The starting design is a nanobody that sits against a UPF0033 domain-containing protein from Methanomicrobiales, its three CDR loops spanning a helix, a strand and nearby loops.

Target: MTKLELNVCGRSCPIPVLETRKKIREMAIGDELLIIVEYPPSKDNIIRFILRERHELCQIQEIDGKYHILIRKNGEINEPKISGFD

Starting nanobody: QVQLQESGGGLVQAGDSLRLSCTTSGSSFIYLNMGWFRQAPGEEREFGASIEFDDITNYADSVKGRFTISRDNAKNTVYLQMNSLKAEDTAVYYCAASTTGRALSEGDYKYWGQGTQVTVSS

Co-folded model of the target and the binder:
Amino acid sequence: MTKLELNVCGRSCPIPVLETRKKIREMAIGDELLIIVEYPPSKDNIIRFILRERHELCQIQEIDGKYHILIRKNGEINEPKISGFD
Amino acid sequence: QVQLQESGGGLVQAGDSLRLSCTTSGSSFIYLNMGWFRQAPGEEREFGASIEFDDITNYADSVKGRFTISRDNAKNTVYLQMNSLKAEDTAVYYCAASTTGRALSEGDYKYWGQGTQVTVSS
């Protein structure tokens, strides 16, 4: 398990979510990422992205006007195949 | 970090309706996937219904069409409306919460309430 950090303070939408996606792609399953963000809409977008991608939301803290979002990368969820191009 | 409290259980007649409530405290409710599970005497705990943070709902076949899960983010509460109750619905009903986006099975839920008894007499 590796703990990584990503600070996206001062970045405007959609960059915080895009940087989060890029960082998660570099991570192994079970690795943790601490995301630091100050803009509340970016915080919400990051968290919703994490949940839609089926990763784990471990903790959310607000420290000195910044949000600290700790997540853990989960593996992909395998769904039953539907015939055809699925 | 997430605490769950069920309420609304009781003894009812077959055919009756009952509404269970589950109030959360601790972490932000709006990001939680919430579920209801039940355990009849001598059986394994089974999935009943779930509602995801984005309001996507899932139901077990045994309750589909009779049970409705909903959430009220302003009250940090999830509900299970149970209609057309049958004797086989008798069980302890557990509220559960997941901080993972993988709310597909019992193992995806980290936080559990103590349960509320629902007894349906015929």
């Amino acid at each position: 398990m590796t703990k990584l950090e990503l600070n996206v303070c001062g970045r405007s939408c959609p960059i915080p979510v895009l940087e989060t996606r890029k960082k998660i792609r570099e991570m192994a399953i079970g690795d943790e990422l601490l995301i630091i963000v100050e803009y509340p809409p970016s915080k919400d977008n990051i968290i919703r992205f994490i949940l839609r991608e089926r990763h784990e939301l471990c903790q959310i803290q607000e420290i000195d006007g910044k949000y600290h979002i700790l997540i853990r990368k989960n593996g992909e969820i395998n769904e039953p195949k539907i015939s055809g191009f699925d | 970090q997430v605490q769950l409290q069920e309420s609304g259980g009781g003894l009812v007649q077959a055919g009756d309706s009952l509404r269970l409530s589950c109030t959360t405290s601790g972490s932000s409710f709006i990001y939680l996937n919430m579920g209801w599970f039940r355990q009849a005497p001598g059986e394994e705990r089974e999935f009943g219904a779930s509602i995801e943070f984005d309001d996507i709902t899932n139901y077990a076949d045994s309750v589909k069409g009779r049970f409705t899960i909903s959430r009220d983010n302003a009250k940090n509460t999830v509900y299970l409306q149970m209609n057309s109750l049958k004797a086989e619905d008798t069980a302890v009903y557990y509220c559960a919460a997941s901080t993972t986006g993988r709310a597909l099975s019992e193992g995806d839920y980290k936080y559990w309430g103590q349960g509320t008894q629902v007894t349906v007499s015929s």

All structures and binding outcomes here are computed rather than measured. Numbering runs sequentially along each chain, following no antibody scheme.

Binder Y31 and F53 lie against the helix, around target L51, while binder E52 and K110 form salt bridges with target R54 and E56. In CDR3, T99 and G101 pair their backbones with target L57 and H55. Each variant is built on, and compared with, the best design so far, called the incumbent.

S27W+Y31W+D54E+S105Y is predicted to boost binding and becomes the incumbent. In CDR1, W27 covers target strand residues L57 to I60, where serine had no steady contact, and W31 trades a hydrogen bond to target D44 for packing across helix and strand. In CDR2, the longer E54 forms a salt bridge with target R52, which aspartate only grazed. In CDR3, Y105 newly engages target P80 and K81. Greater reach plausibly helps, though the contributions cannot be separated here.

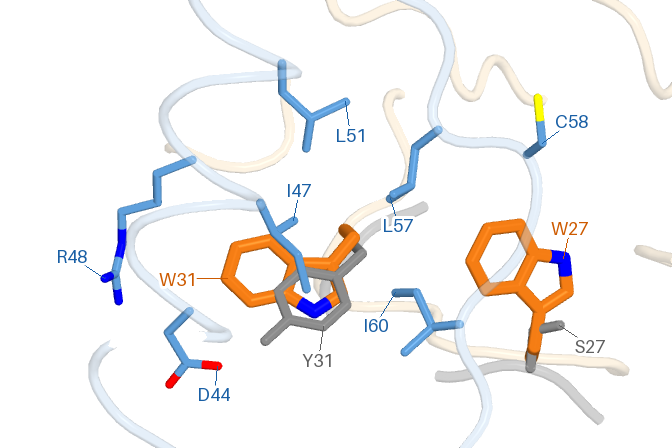
Y31W and S27W near target D44, I47, L51, L57 and I60, with old side chains gray, new ones orange and target residues blue. In every panel, a dashed line is a polar contact in that particular model; the discussion ignores those that don't recur across predictions.

L104Q, in CDR3, leaves predicted affinity about level and is not kept. Leucine rests on target I82, whereas glutamine pairs its backbone with that residue and lies against target K81 and F85. Binder Y105 loses its hydrogen bond to target K81, so gains and losses may cancel.

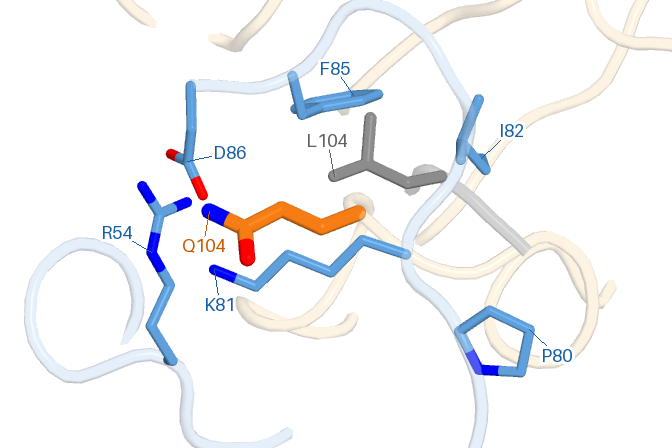
L104Q beside target K81, I82 and F85.

S28N makes no appreciable difference to predicted binding, and the incumbent stays. Neither small polar side chain makes lasting contact with the target from this CDR1 position.

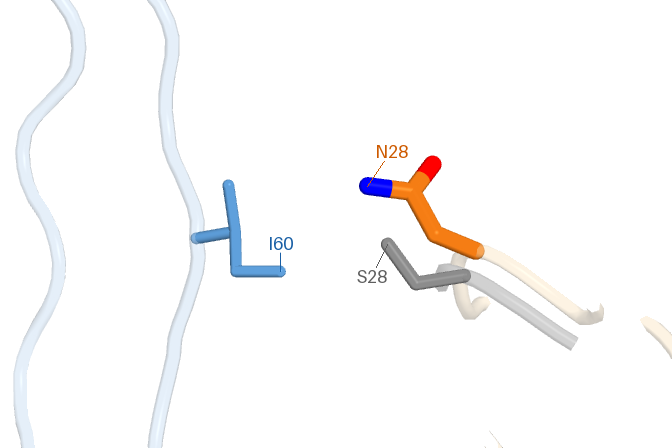
S28N shown with target I60.

With W27Y+E54T+Y59R+G101F, predicted affinity falls sharply, and the variant is discarded. No reliable pose emerges, so contacts cannot explain the result. Shrinking the ring on the target strand, removing the acid facing target R52 and crowding a CDR3 glycine site are all possible causes.

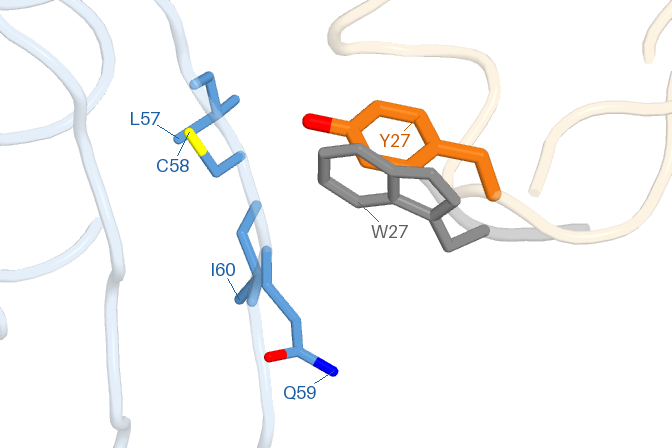
W27Y, laid onto the earlier design's pose, beside target L57 to I60.

S28Y leaves predicted binding essentially unchanged and is set aside. Unlike serine, tyrosine reaches target I60, but binder W31 loses contact with target L57. An added contact need not bring a net gain.

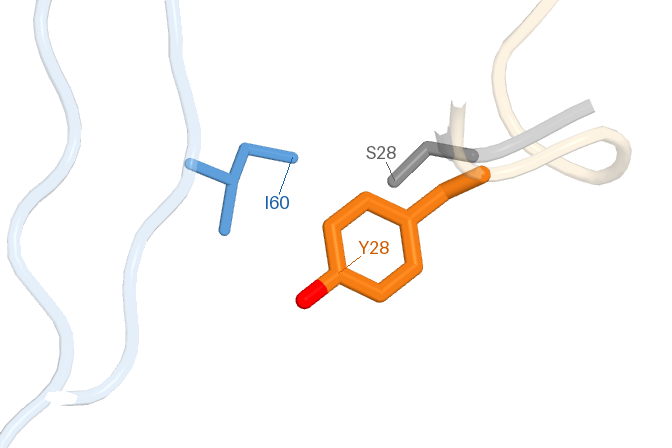
S28Y next to target I60.

E54N is predicted to diminish binding, so glutamate stays. The salt bridge with R52 on the target helix gives way to a glancing contact, probably because asparagine is both shorter and uncharged.

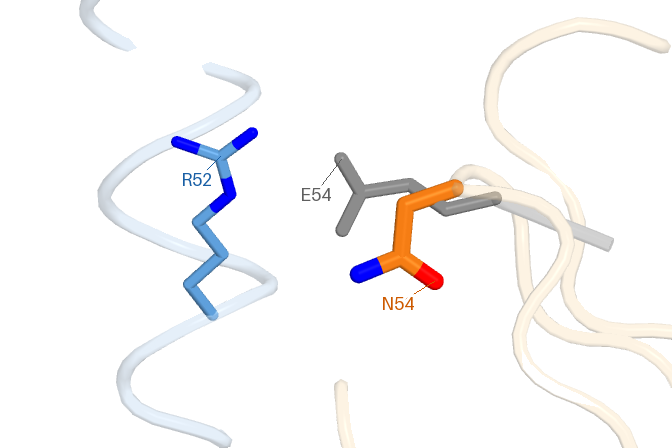
E54N opposite target R52.

For E52D+L104Q+D108E, predicted affinity rises sharply, making this the incumbent. The pose shifts. In CDR2, the shorter D52 gives up the salt bridge to target R54, which now hydrogen-bonds to binder Q104. That glutamine again pairs its backbone with target I82. Binder E108 only brushes target I77 and E79, but binder Y105 gains packing on both, and the backbone of binder G107 bonds to target E79. Since L104Q alone was neutral, the gain seems to require at least one of the other substitutions, perhaps to reseat CDR3.

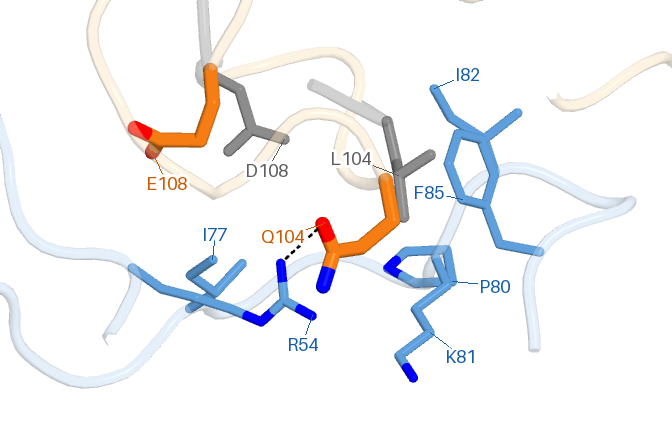
L104Q and D108E among target R54, I77, K81, I82 and F85.

T99I is predicted to diminish binding greatly and is rejected. This CDR3 position loses its backbone hydrogen bond with target L57 and merely leans on target E56. Replacing the hydroxyl with a bulkier hydrocarbon group may keep the backbone from aligning with the strand.

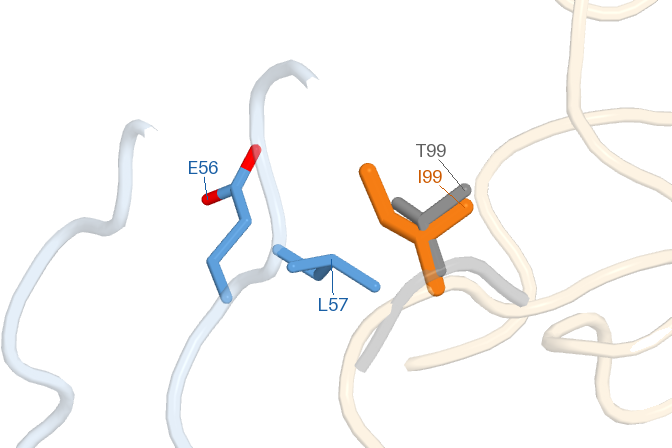
T99I alongside target E56 and L57.

Under E54Q, predicted affinity falls steeply, and the incumbent stands. Glutamine matches glutamate in length, yet hardly meets target R52, the former salt-bridge partner. Together with E54N, this points to charge as the important property, although the contacts do not explain why glutamine fares worse.

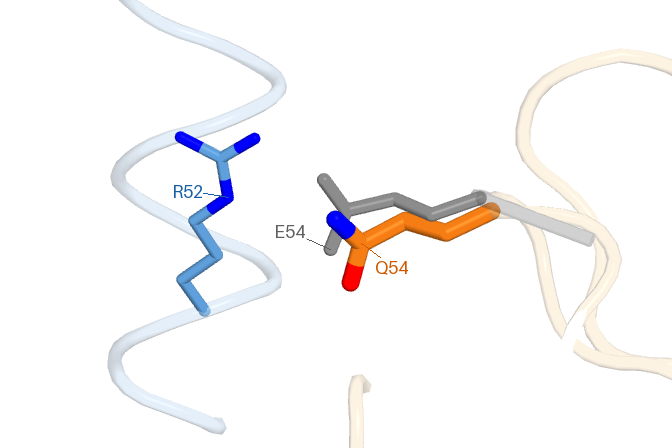
E54Q shown with target R52.

N58L+Y59S+A103I+G107I brings a large fall in predicted affinity and is dropped. In CDR2, L58 loses most of asparagine's contact with target F85, while binder positions 59 and 103 lose already faint contacts. Binder I107 meets target P80 in place of glycine's backbone bond to target E79, and binder Q104 no longer pairs with target I82. Branched side chains may distort CDR3, but no single substitution can be blamed.

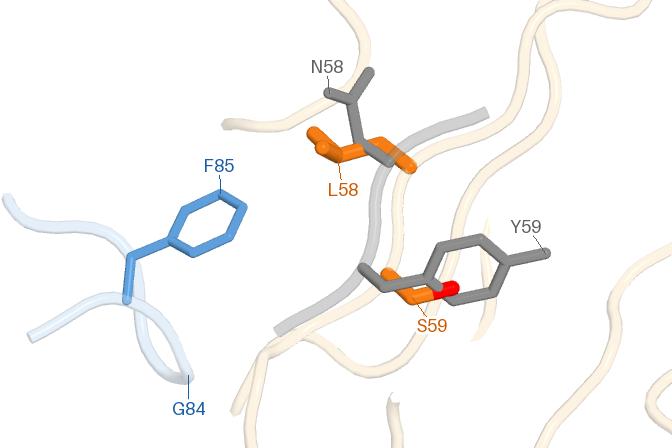
N58L and Y59S near target G84 and F85.

R102I is predicted to diminish binding and is not retained. This CDR3 arginine lies along target R54, N74 and I77 and hydrogen-bonds to the backbone of target G75. Isoleucine only skims the surface, presumably lacking the length and polar tip that suit these loops.

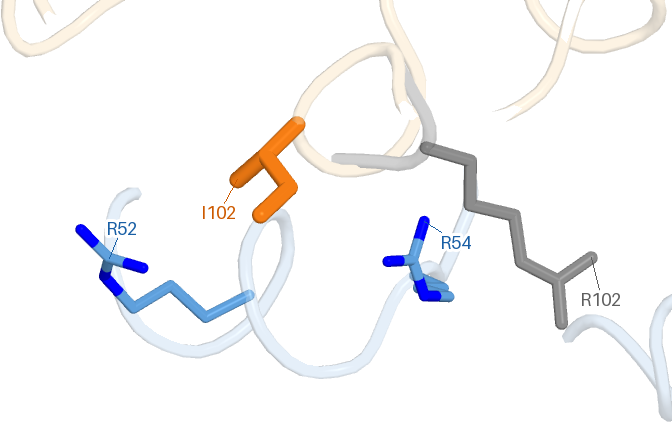
R102I near target R52 and R54, with the old binder laid onto the new pose.

With F53D, predicted affinity falls far below the incumbent's, so phenylalanine remains. Its ring lies against R48 and L51 on the target helix, whereas the variant cannot be placed with confidence. A small, charged side chain is probably a poor match for leucine and the hydrocarbon stem of arginine.

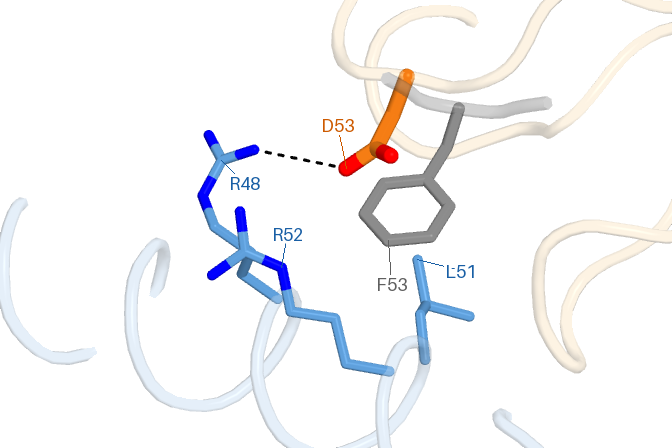
F53D with target R48, L51 and R52.

W27S+W31Y+E54D+T100I, which restores three starting residues, is predicted to diminish binding severely and is abandoned. The pose shifts, S27 leaves the target strand uncovered, and Y31 regains its bond to target D44 but loses target R48, L51 and L57. Binder D54 still bridges to target R52, and I100 in CDR3 still meets target E56. Lost tryptophan packing is therefore a plausible, though unisolated, cause.

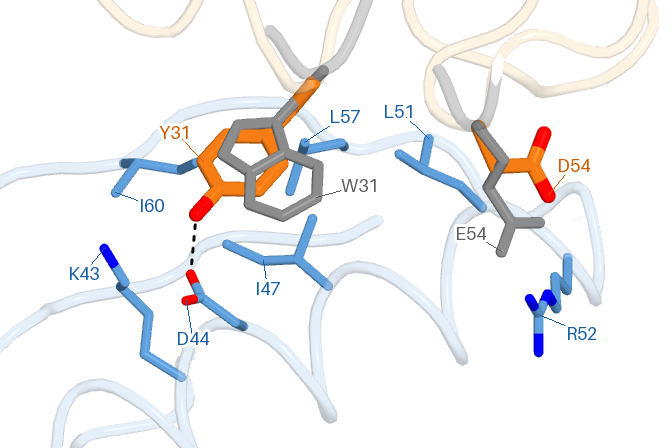
W31Y and E54D amid target D44, I47, L51, R52 and L57.

Predicted affinity falls with the reversion Y105S, so tyrosine is retained. Its ring spreads over target loop residues I77, E79, P80 and K81, while serine offers only a hydrogen bond to E79. Broad coverage appears to be worth more here, even with a new salt bridge between binder E108 and target R54.

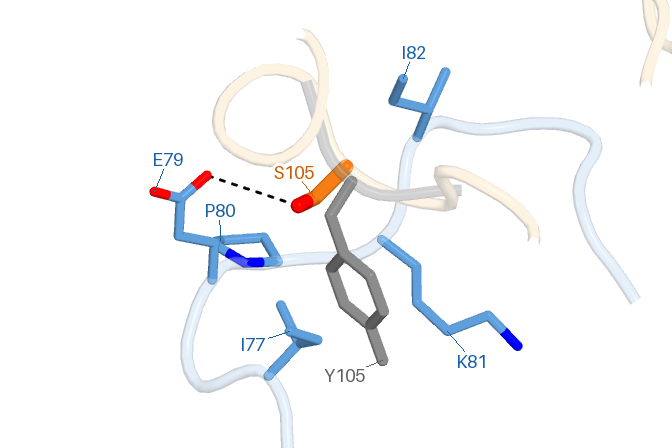
Y105S beside target I77, E79, P80 and K81.

W31M+F53P+Y105V+E106S is predicted to diminish binding drastically and goes no further. It yields no dependable pose to interpret. Removing aromatic rings from both the target helix and loop is a likely cause, though proline may also bend CDR2, and binder E106 had contacted target I82.

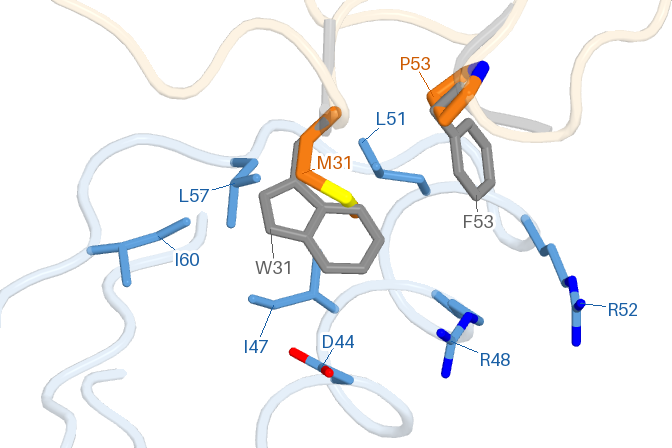
W31M and F53P, laid onto the earlier design's pose, near target I47, R48, L51 and R52.

N33D, in CDR1, is predicted to boost binding and joins the incumbent. Neither residue contacts the target steadily, so the effect appears indirect. Binder F53 gains packing on target R52, binder T99 hydrogen-bonds to target E56, and binder T100 moves from target E56 to R54. Added negative charge may suit this arginine-rich face, but the contacts do not establish that.

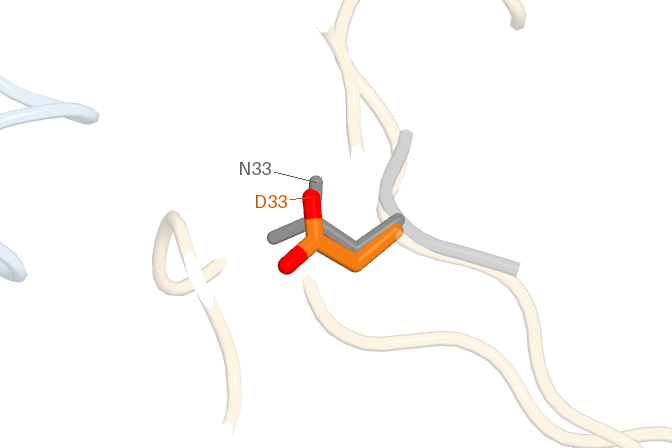
N33D, with no target residue close enough to be drawn.

After S50F+G101A+R102S, predicted affinity falls heavily, and the incumbent is kept. Before substitution, S50 in CDR2 and G101 in CDR3 only graze the target, while R102 lies against target R52 and bonds through its backbone to target R54. The variant has no trustworthy pose, so crowding and lost arginine packing remain conjectures.

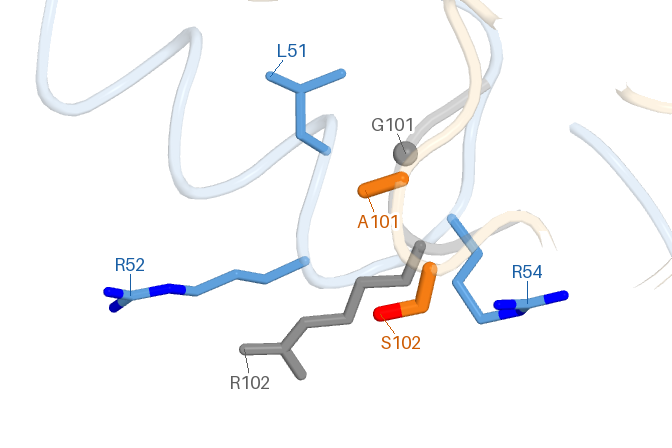
R102S and G101A with target L51, R52 and R54.

The best design overall carries S27W+Y31W+N33D+E52D+D54E+L104Q+S105Y+D108E. Its interface is confidently modelled, and its predicted affinity is far above that of the start.

Final nanobody: QVQLQESGGGLVQAGDSLRLSCTTSGWSFIWLDMGWFRQAPGEEREFGASIDFEDITNYADSVKGRFTISRDNAKNTVYLQMNSLKAEDTAVYYCAASTTGRAQYEGEYKYWGQGTQVTVSS

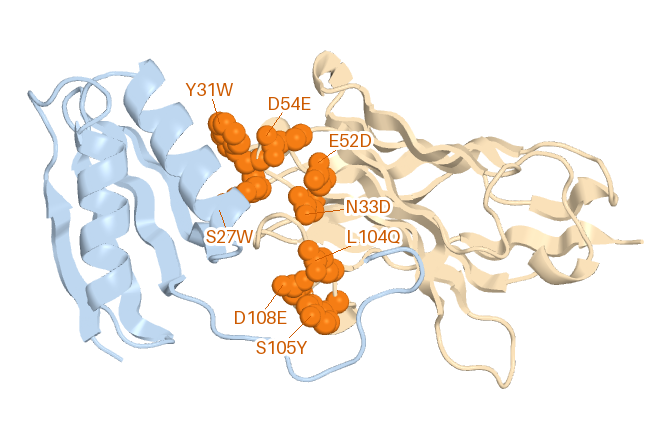
The whole final complex, with the target pale blue, the binder pale orange and side chains that differ from the start as orange spheres.

Against this target, the predictions favor aromatic side chains on three surfaces: binder W27 on the strand, W31 and F53 on the helix, and Y105 on the loop around target P80. Framework F37 and F47 add packing at target I82. The predictions also favor acids facing arginines, most clearly binder E54 opposite target R52, with E108 meeting target R54 and D33 apparently helping indirectly. Binder T99 and Q104 supply backbone pairing with target L57 and I82, and position 102 prefers long, polar arginine to isoleucine.

The changes to avoid are neutral amides at binder position 54, small polar replacements for the rings at 53 and 105, and isoleucine at 99. Enlarging binder G101 or G107 also looks risky, although that evidence comes only from combined substitutions.